How can a small protein grip a surface where oily side chains lie among charged ones? This site on a histidine kinase/HSP90-like ATPase domain-containing protein from Steroidobacteraceae is largely helical, with aromatic and aliphatic residues interspersed with arginines and glutamates. The binder, a 64-residue miniprotein, meets it mainly with two helices. Every structure and effect described here is a computed prediction, with no binding measurement behind it.

Target sequence: MSWNVAHRMTPESSEREIFSYSGAVSAGIVGATGESLRARLAMLNVESQRARKVFSSFVELAYNIIHHGEPEGARDVKIVRCGSIAVWEAGQRYHLRSQSLISAVNAPPIRQRLQALRDLTPEQIRFEFRLRLTNLQYAADDSPNGGAGLGLLTIARNAAEPIDFELSPVPSHDGRLQLIIHTVIQ

Starting binder: MDDSEEDEEERIREFRRLIRQLYAKYDDDDDIDAIDELFYTFFDAVSRGNPEALDILRELVNKE

Predicted structure:
């Protein structure tokens, strides 16, 4: 067997990991992990504007898991959704990647939304963000699709390039898909 | 007990709603940066249940 150092080092050979979390994601976990992320950004002297964008994108990715992730495990008192979020630096840019499982029923509208966002220019994203805010002044997080749309628009607004994503079937799971979202902040 | 977790979710939902109201009022890059700073600096206090943090944001939303 010869899977070697070169195979596992791309693109990690020039990367600096800033933060990662894997497990259950709840409002309390977002609070705790957000605090840890903020402390690490400060320790690494990340420029203020970039740190704010990384932080807000992190929070919105975490809430995407909370709102759309498939429940996992038993929880007597609340629904628990699991996933992971990683933050790293490469080539003077900041990367965020989230991973979660979603149901096959929810996959088509999520795929359509992410594809639409990926196809927008930065100017179109700013216009869409403002349009949705002014039209949904009270119900930003109440709507199943409206709230998630505003969170993804926040991530897209912060991004240096179009949001990337992958939706793929998970072997051995009954019709669930793995959702990976990747965004880059400059 | 369960009420405490629901309260945290409600506080964060209200916080995100208030931040989005500020984004709706202000559109230039300097204002957006200032609102990003509010989100960055106030998130922890709101998450932990500091009641003054939400009151400050409500005052900012209602500012002329």
């Amino acid at each position: 067997m010869s899977w070697n150092v070169a195979h596992r080092m791309t693109p990690e050979s020039s990367e600096r990991e800033i933060f990662s979390y894997s497990g259950a994601v709840s409002a309390g976990i977002v609070g705790a992990t957000g605090e840890s992320l903020r402390a690490r950004l400060a320790m690494l002297n990340v420029e203020s504007q970039r740190a704010r964008k990384v932080f807000s994108s992190f929070v919105e990715l975490a809430y995407n898991i909370i709102h759309h992730g498939e429940p996992e495990g038993a929880r007597d008192v609340k629904i628990v959704r699991c996933g992971s979020i990683a933050v790293w630096e490469a080539g003077q840019r900041y990367h965020l990647r989230s991973q979660s499982l979603i149901s096959a029923v929810n996959a088509p509208p999520i795929r359509q939304r992410l594809q639409a966002l990926r196809d927008l220019t930065p100017e179109q994203i700013r216009f869409e963000f403002r349009l949705r805010l002014t039209n949904l002044q009270y119900a930003a997080d109440d709507s199943p699709n409206g709230g998630a749309g505003l969170g993804l628009l926040t991530i897209a607004r912060n991004a240096a390039e179009p949001i990337d994503f992958e939706l793929s079937p998970v072997p051995s799971h009954d019709g669930r898909l793995q959702l990976i979202i990747h965004t880059v902040i400059q | 007990m369960d009420d405490s977790e629901e309260d945290e979710e409600e506080r964060i939902r209200e916080f995100r709603r208030l931040i989005r109201q500020l984004y709706a009022k202000y559109d230039d890059d300097d204002d957006i940066d200032a609102i990003d700073e509010l989100f960055y600096t106030f998130f922890d206090a709101v998450s932990r249940g500091n009641p003054e943090a939400l009151d400050i944001l409500r005052e900012l939303v209602n500012k002329e």

## Position 8 to isoleucine

What does E8I, in the binder's first helix, do to the starting design? It is predicted to boost binding greatly. The glutamate lies against target A27, while isoleucine covers both A27 and G28, and binder E5 gains hydrogen bonds to target S26 and the backbone of A27 and G28. These small residues offer no countercharge, so a nonpolar neighbour probably suits them better. This mutant becomes the running best.

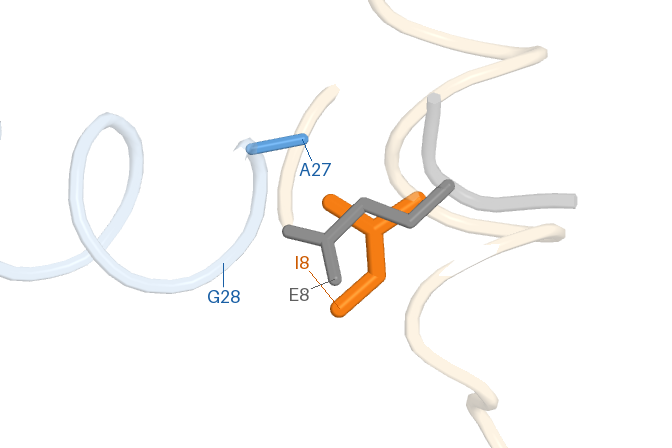
E8I beside target A27 and G28, with the old side chain gray, the new one orange and target residues blue. These views use one predicted model apiece and draw its polar contacts as dashes; some don't hold up in repeat predictions, and the text doesn't count them.

## Position 37 to tyrosine

How does E37Y, in the second helix, compare? It performs about the same in silico and is not kept. Tyrosine still rests against target R52 but cannot form the glutamate's salt bridge, suggesting that this charge pair adds little.

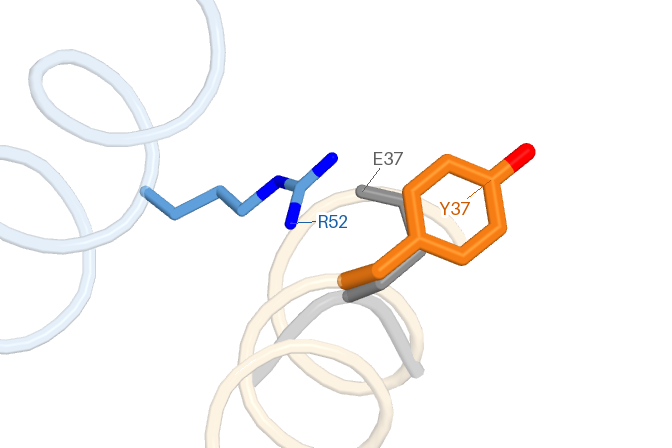
E37Y with target R52.

## Position 5 to tryptophan

What happens with E5W, near the start of the first helix? The mutant underperforms the running best by a wide margin in silico. The glutamate hydrogen-bonds to target S26 and the backbone of A27 and G28, whereas tryptophan merely leans on S26. Binder A24 also loses its backbone hydrogen bond with target R130. The indole ring cannot accept hydrogen bonds as a carboxylate does, which likely explains the loss. E5 stays.

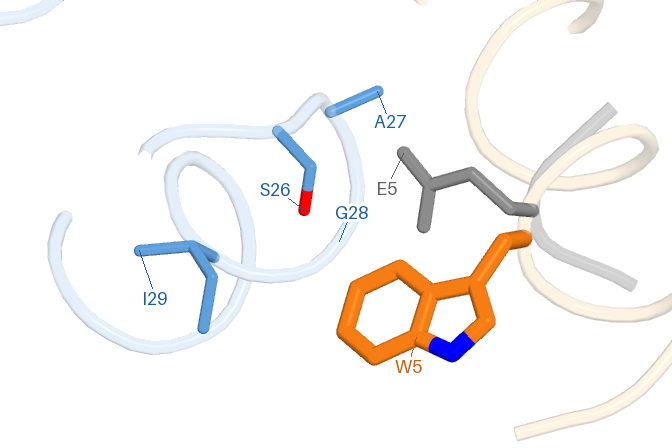
E5W with target S26, A27, G28 and I29.

## Position 40 to phenylalanine

What is the effect of Y40F, which removes a hydroxyl from the second helix? Predicted binding is essentially unchanged. Phenylalanine fits against target R38, A51, R52 and F55 just as tyrosine does, although the backbone hydrogen bond with R38 disappears. The ring seems to be the useful part. The running best retains Y40.

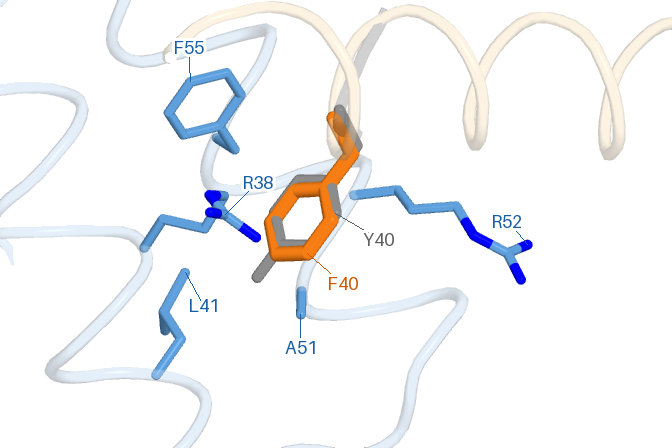
Y40F among target R38, L41, A51, R52 and F55.

## Position 12 to alanine

And I12A, which shortens a first-helix side chain? It ties with the running best in silico and is set aside. Isoleucine touches target A27 and Y63, while alanine only grazes Y63. Elsewhere, binder F43 gains contact with target G34, and binder A24 loses its backbone hydrogen bond with target R130. Bulk at position 12 appears dispensable.

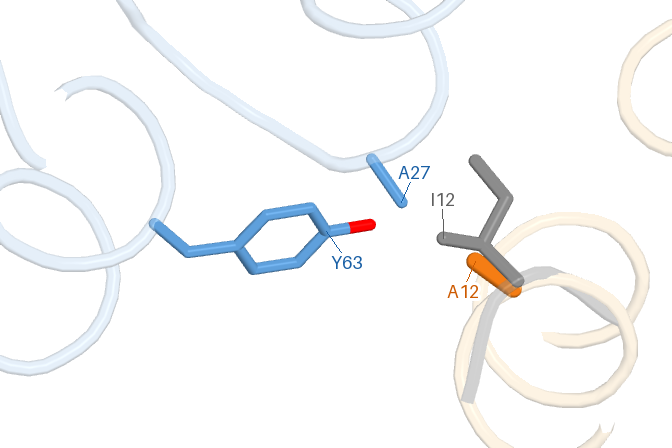
I12A with target A27 and Y63.

## Position 40 to glutamate

What follows from Y40E, which exchanges the ring for an acid? It is predicted to diminish binding sharply and is dropped. The mutant has no reliable modelled placement on the target, so its contacts cannot be read. Since tyrosine and phenylalanine both serve, the likely need is a broad nonpolar surface against target A51, F55 and the stems of R38 and R52. Nearby arginines do not guarantee a good home for an acid.

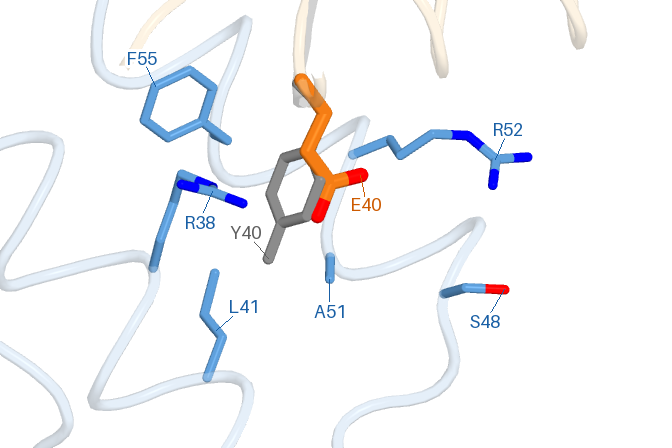
Y40E, laid onto the earlier design's pose, with target R38, L41, S48, A51, R52 and F55.

## Position 8 to aspartate

How does I8D fare? In silico it underperforms badly, and I8 remains. Aspartate still touches target A27 and G28, though binder I12 slips off A27. Both acids tried at position 8 trail isoleucine, which suggests a cost for drawing a charge out of water against this uncharged patch. Touching the same residues is not enough.

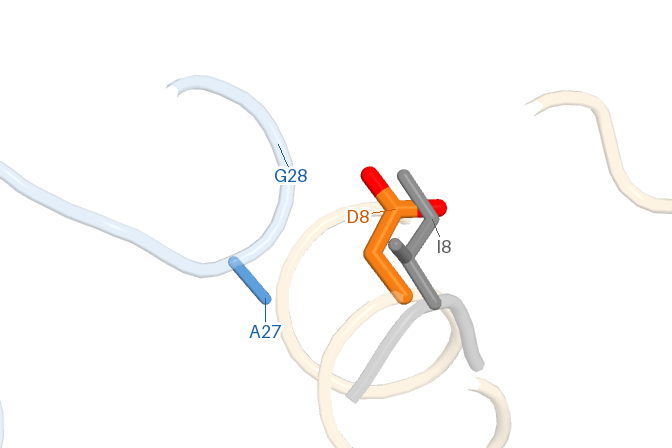
I8D with target A27 and G28.

## Position 33 to glutamate

Does D33E, lengthening an acid early in the second helix, make a difference? No appreciable one is predicted, so D33 stays. Either side chain hydrogen-bonds to target Q49, and the extra methylene brings no new partner.

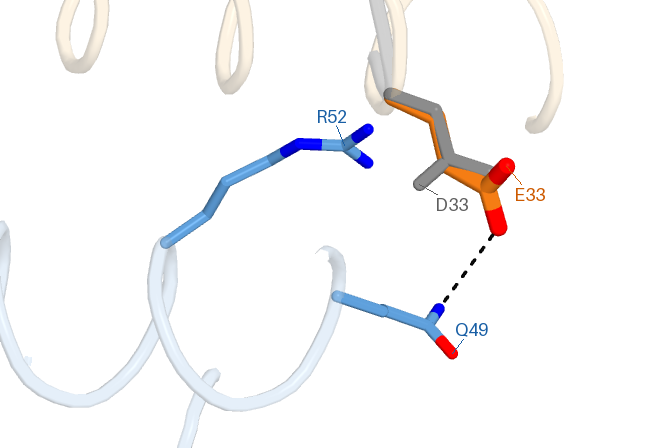
D33E with target Q49 and R52.

## Position 44 to valine

What about D44V, farther along the second helix? This mutant outperforms the running best in silico and takes its place. Aspartate forms a salt bridge with target R38 but also sits close to the like charge of target E35. Valine keeps contact with both while carrying no charge, so relief from repulsion plausibly outweighs the lost bridge. Binder T41 also gains a backbone hydrogen bond with R38, while binder F43 loses touch with target G31.

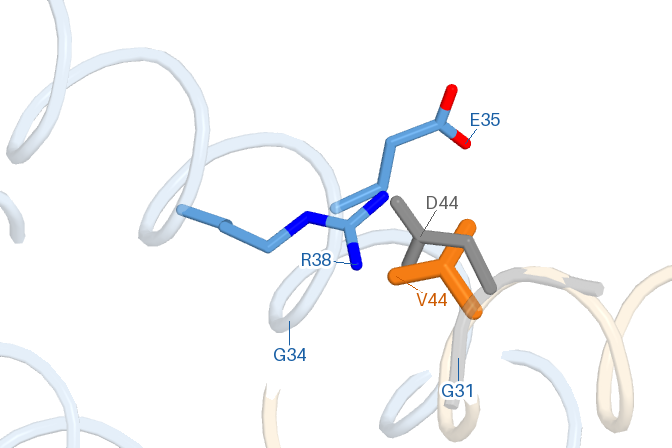
D44V with target G31, G34, E35 and R38.

## Position 12 to leucine

With I8 and V44 in place, what does I12L do? It leaves predicted binding about level and is not adopted. Leucine keeps the contact with target A27 and gives up Y63. Like alanine, it suggests that exact shape matters little here.

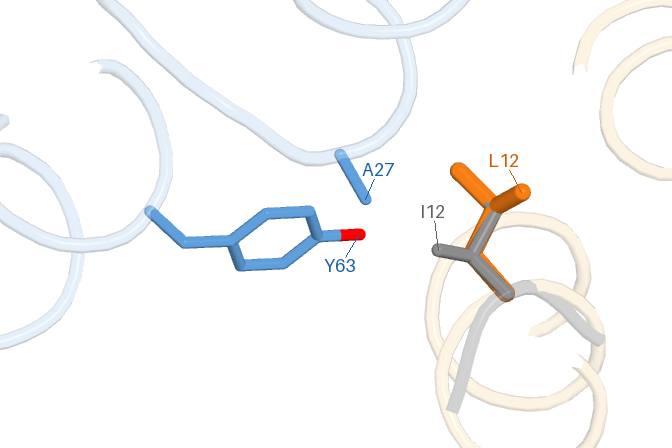
I12L with target A27 and Y63.

## Position 40 to phenylalanine, alongside V44

How does Y40F behave now that position 44 is valine? It again matches the running best in silico, and Y40 stays. The ring lies against target R38, A51, R52 and F55, this time with the backbone hydrogen bond to R38 intact, and binder E5 adds contact with target S26. The hydroxyl looks optional in both settings.

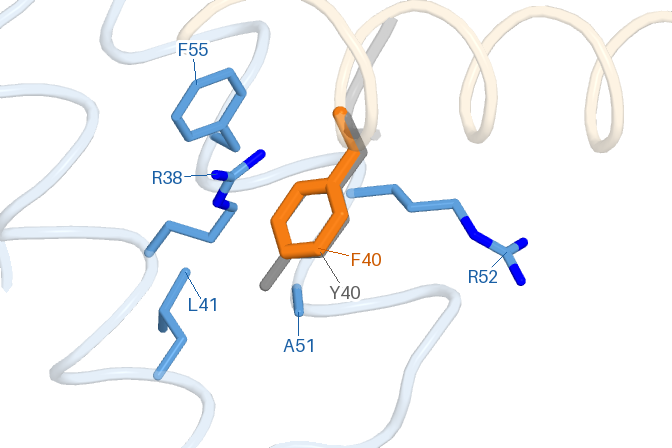
Y40F with target R38, L41, A51, R52 and F55.

## Position 6 to glutamine

What comes of E6Q, which neutralizes an acid in the first helix? Modelled binding hardly moves, and the mutation is left out. The glutamate only brushes target K78 and glutamine finds no lasting partner, so there seems to be little at stake.

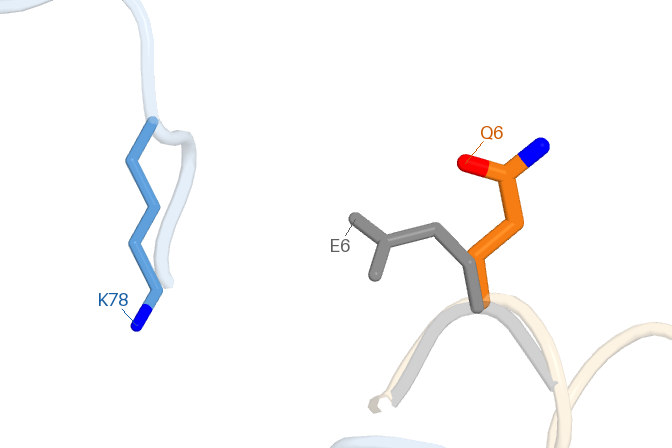
E6Q with target K78.

## Position 24 to glutamine

How does A24Q, late in the first helix, turn out? It is on a par with the running best in silico and is not retained. In place of alanine's backbone hydrogen bond with target R130, glutamine rests on target L133 and hydrogen-bonds to its backbone. Meanwhile binder Y23 loses packing against target R157, as does binder D36 against target R52. The gains and losses may cancel.

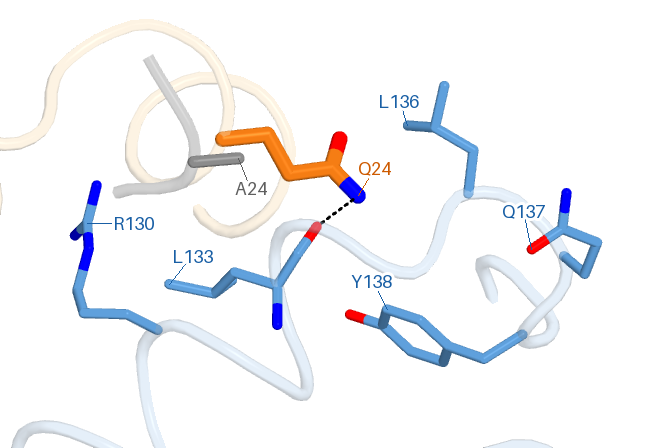
A24Q with target R130, L133, L136, Q137 and Y138.

## Position 24 to serine

And A24S at the same spot? Predicted binding holds steady, so alanine stays. Serine preserves the backbone hydrogen bond with target R130, and its hydroxyl adds no contact.

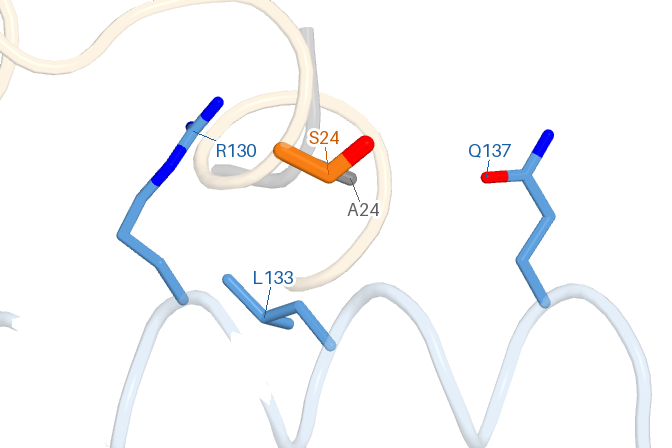
A24S with target R130, L133 and Q137.

## Position 41 to methionine

What does T41M do in the second helix? The result is a draw in silico, and T41 is kept. Both residues make a backbone hydrogen bond with target R38, and the longer methionine finds nothing further to lie against.

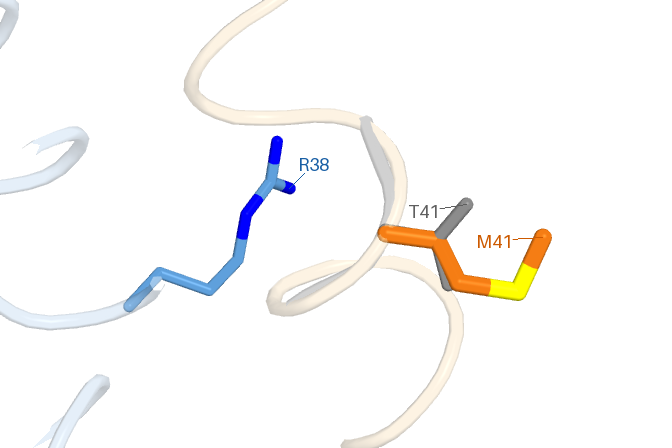
T41M with target R38.

## Position 37 to glycine

What if E37G removes a side chain altogether? Little change in binding is predicted, and the mutation goes no further. Glycine loses the salt bridge and nearly all contact with target R52, while binder D33 gains a backbone hydrogen bond with that arginine. As with tyrosine, the bridge appears expendable.

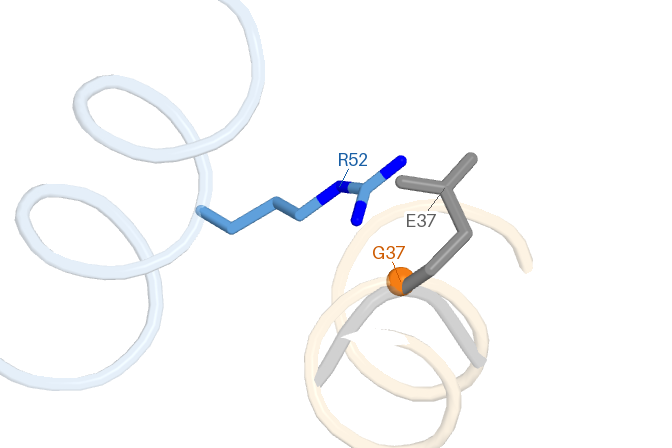
E37G with target R52.

## Position 48 to lysine

How does R48K, late in the second helix, compare? The two are comparable in silico, so R48 remains. Lysine maintains the salt bridge with target E35, which seems to accept either positive group.

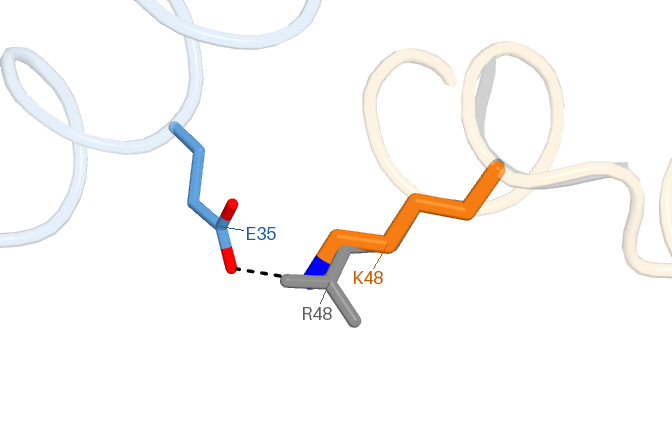
R48K with target E35.

## Position 32 to tyrosine

What does I32Y, early in the second helix, bring? Predicted binding stays much the same, and the mutant is passed over. Isoleucine scarcely reaches target R157, whereas tyrosine lies against target R126 and F129 and hydrogen-bonds to R130. Binder Y26 also gains a backbone hydrogen bond with R130. The contacts do not explain why these additions yield no benefit.

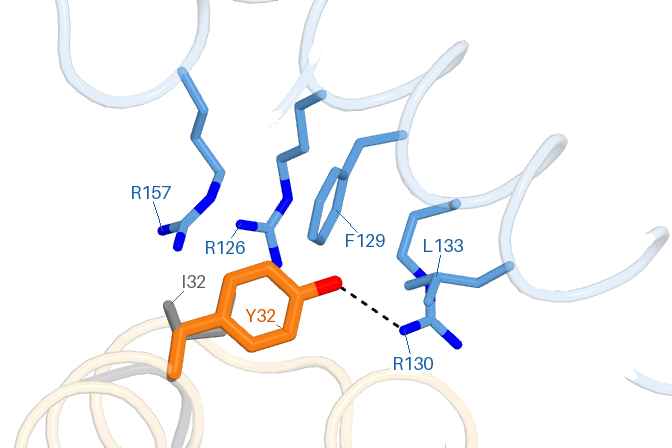
I32Y with target R126, F129, R130, L133 and R157.

## The resulting design

The best design overall carries E8I and D44V. It far outperforms the starting binder in silico, and its interface is predicted with confidence.

Final binder: MDDSEEDIEERIREFRRLIRQLYAKYDDDDDIDAIDELFYTFFVAVSRGNPEALDILRELVNKE

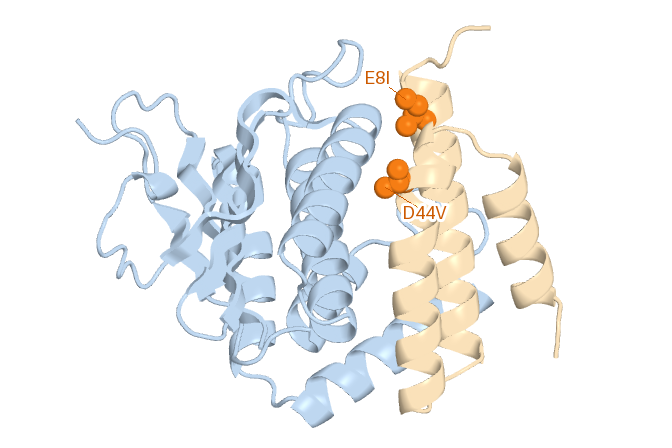
The final complex, with the target pale blue, the binder pale orange and the side chains changed by E8I and D44V as orange spheres.

## What the target wants

On the binder's first helix, the predictions favor nonpolar isoleucine at position 8, over target A27 and G28, and a hydrogen-bond acceptor such as glutamate at position 5, facing target S26 and the adjoining backbone. On the second, they favor an aromatic ring at position 40, against target R38, A51, R52 and F55, and uncharged valine at position 44, beside target E35.

Other modelled contacts are never varied, so their importance is untested. Binder F39 and F43 cover target F55 and V59, binder R20 and Y23 rest on target L133, and binder R16 and D36 pair with target E60 and R157, respectively. Positions 6, 12, 24, 32, 33, 37, 41 and 48 tolerate the substitutions tried, without predicted gain.

The predictions argue against acids at positions 8, 40 and 44 and against tryptophan at position 5. They favor matching each side chain to its immediate surroundings over simply adding contacts or salt bridges.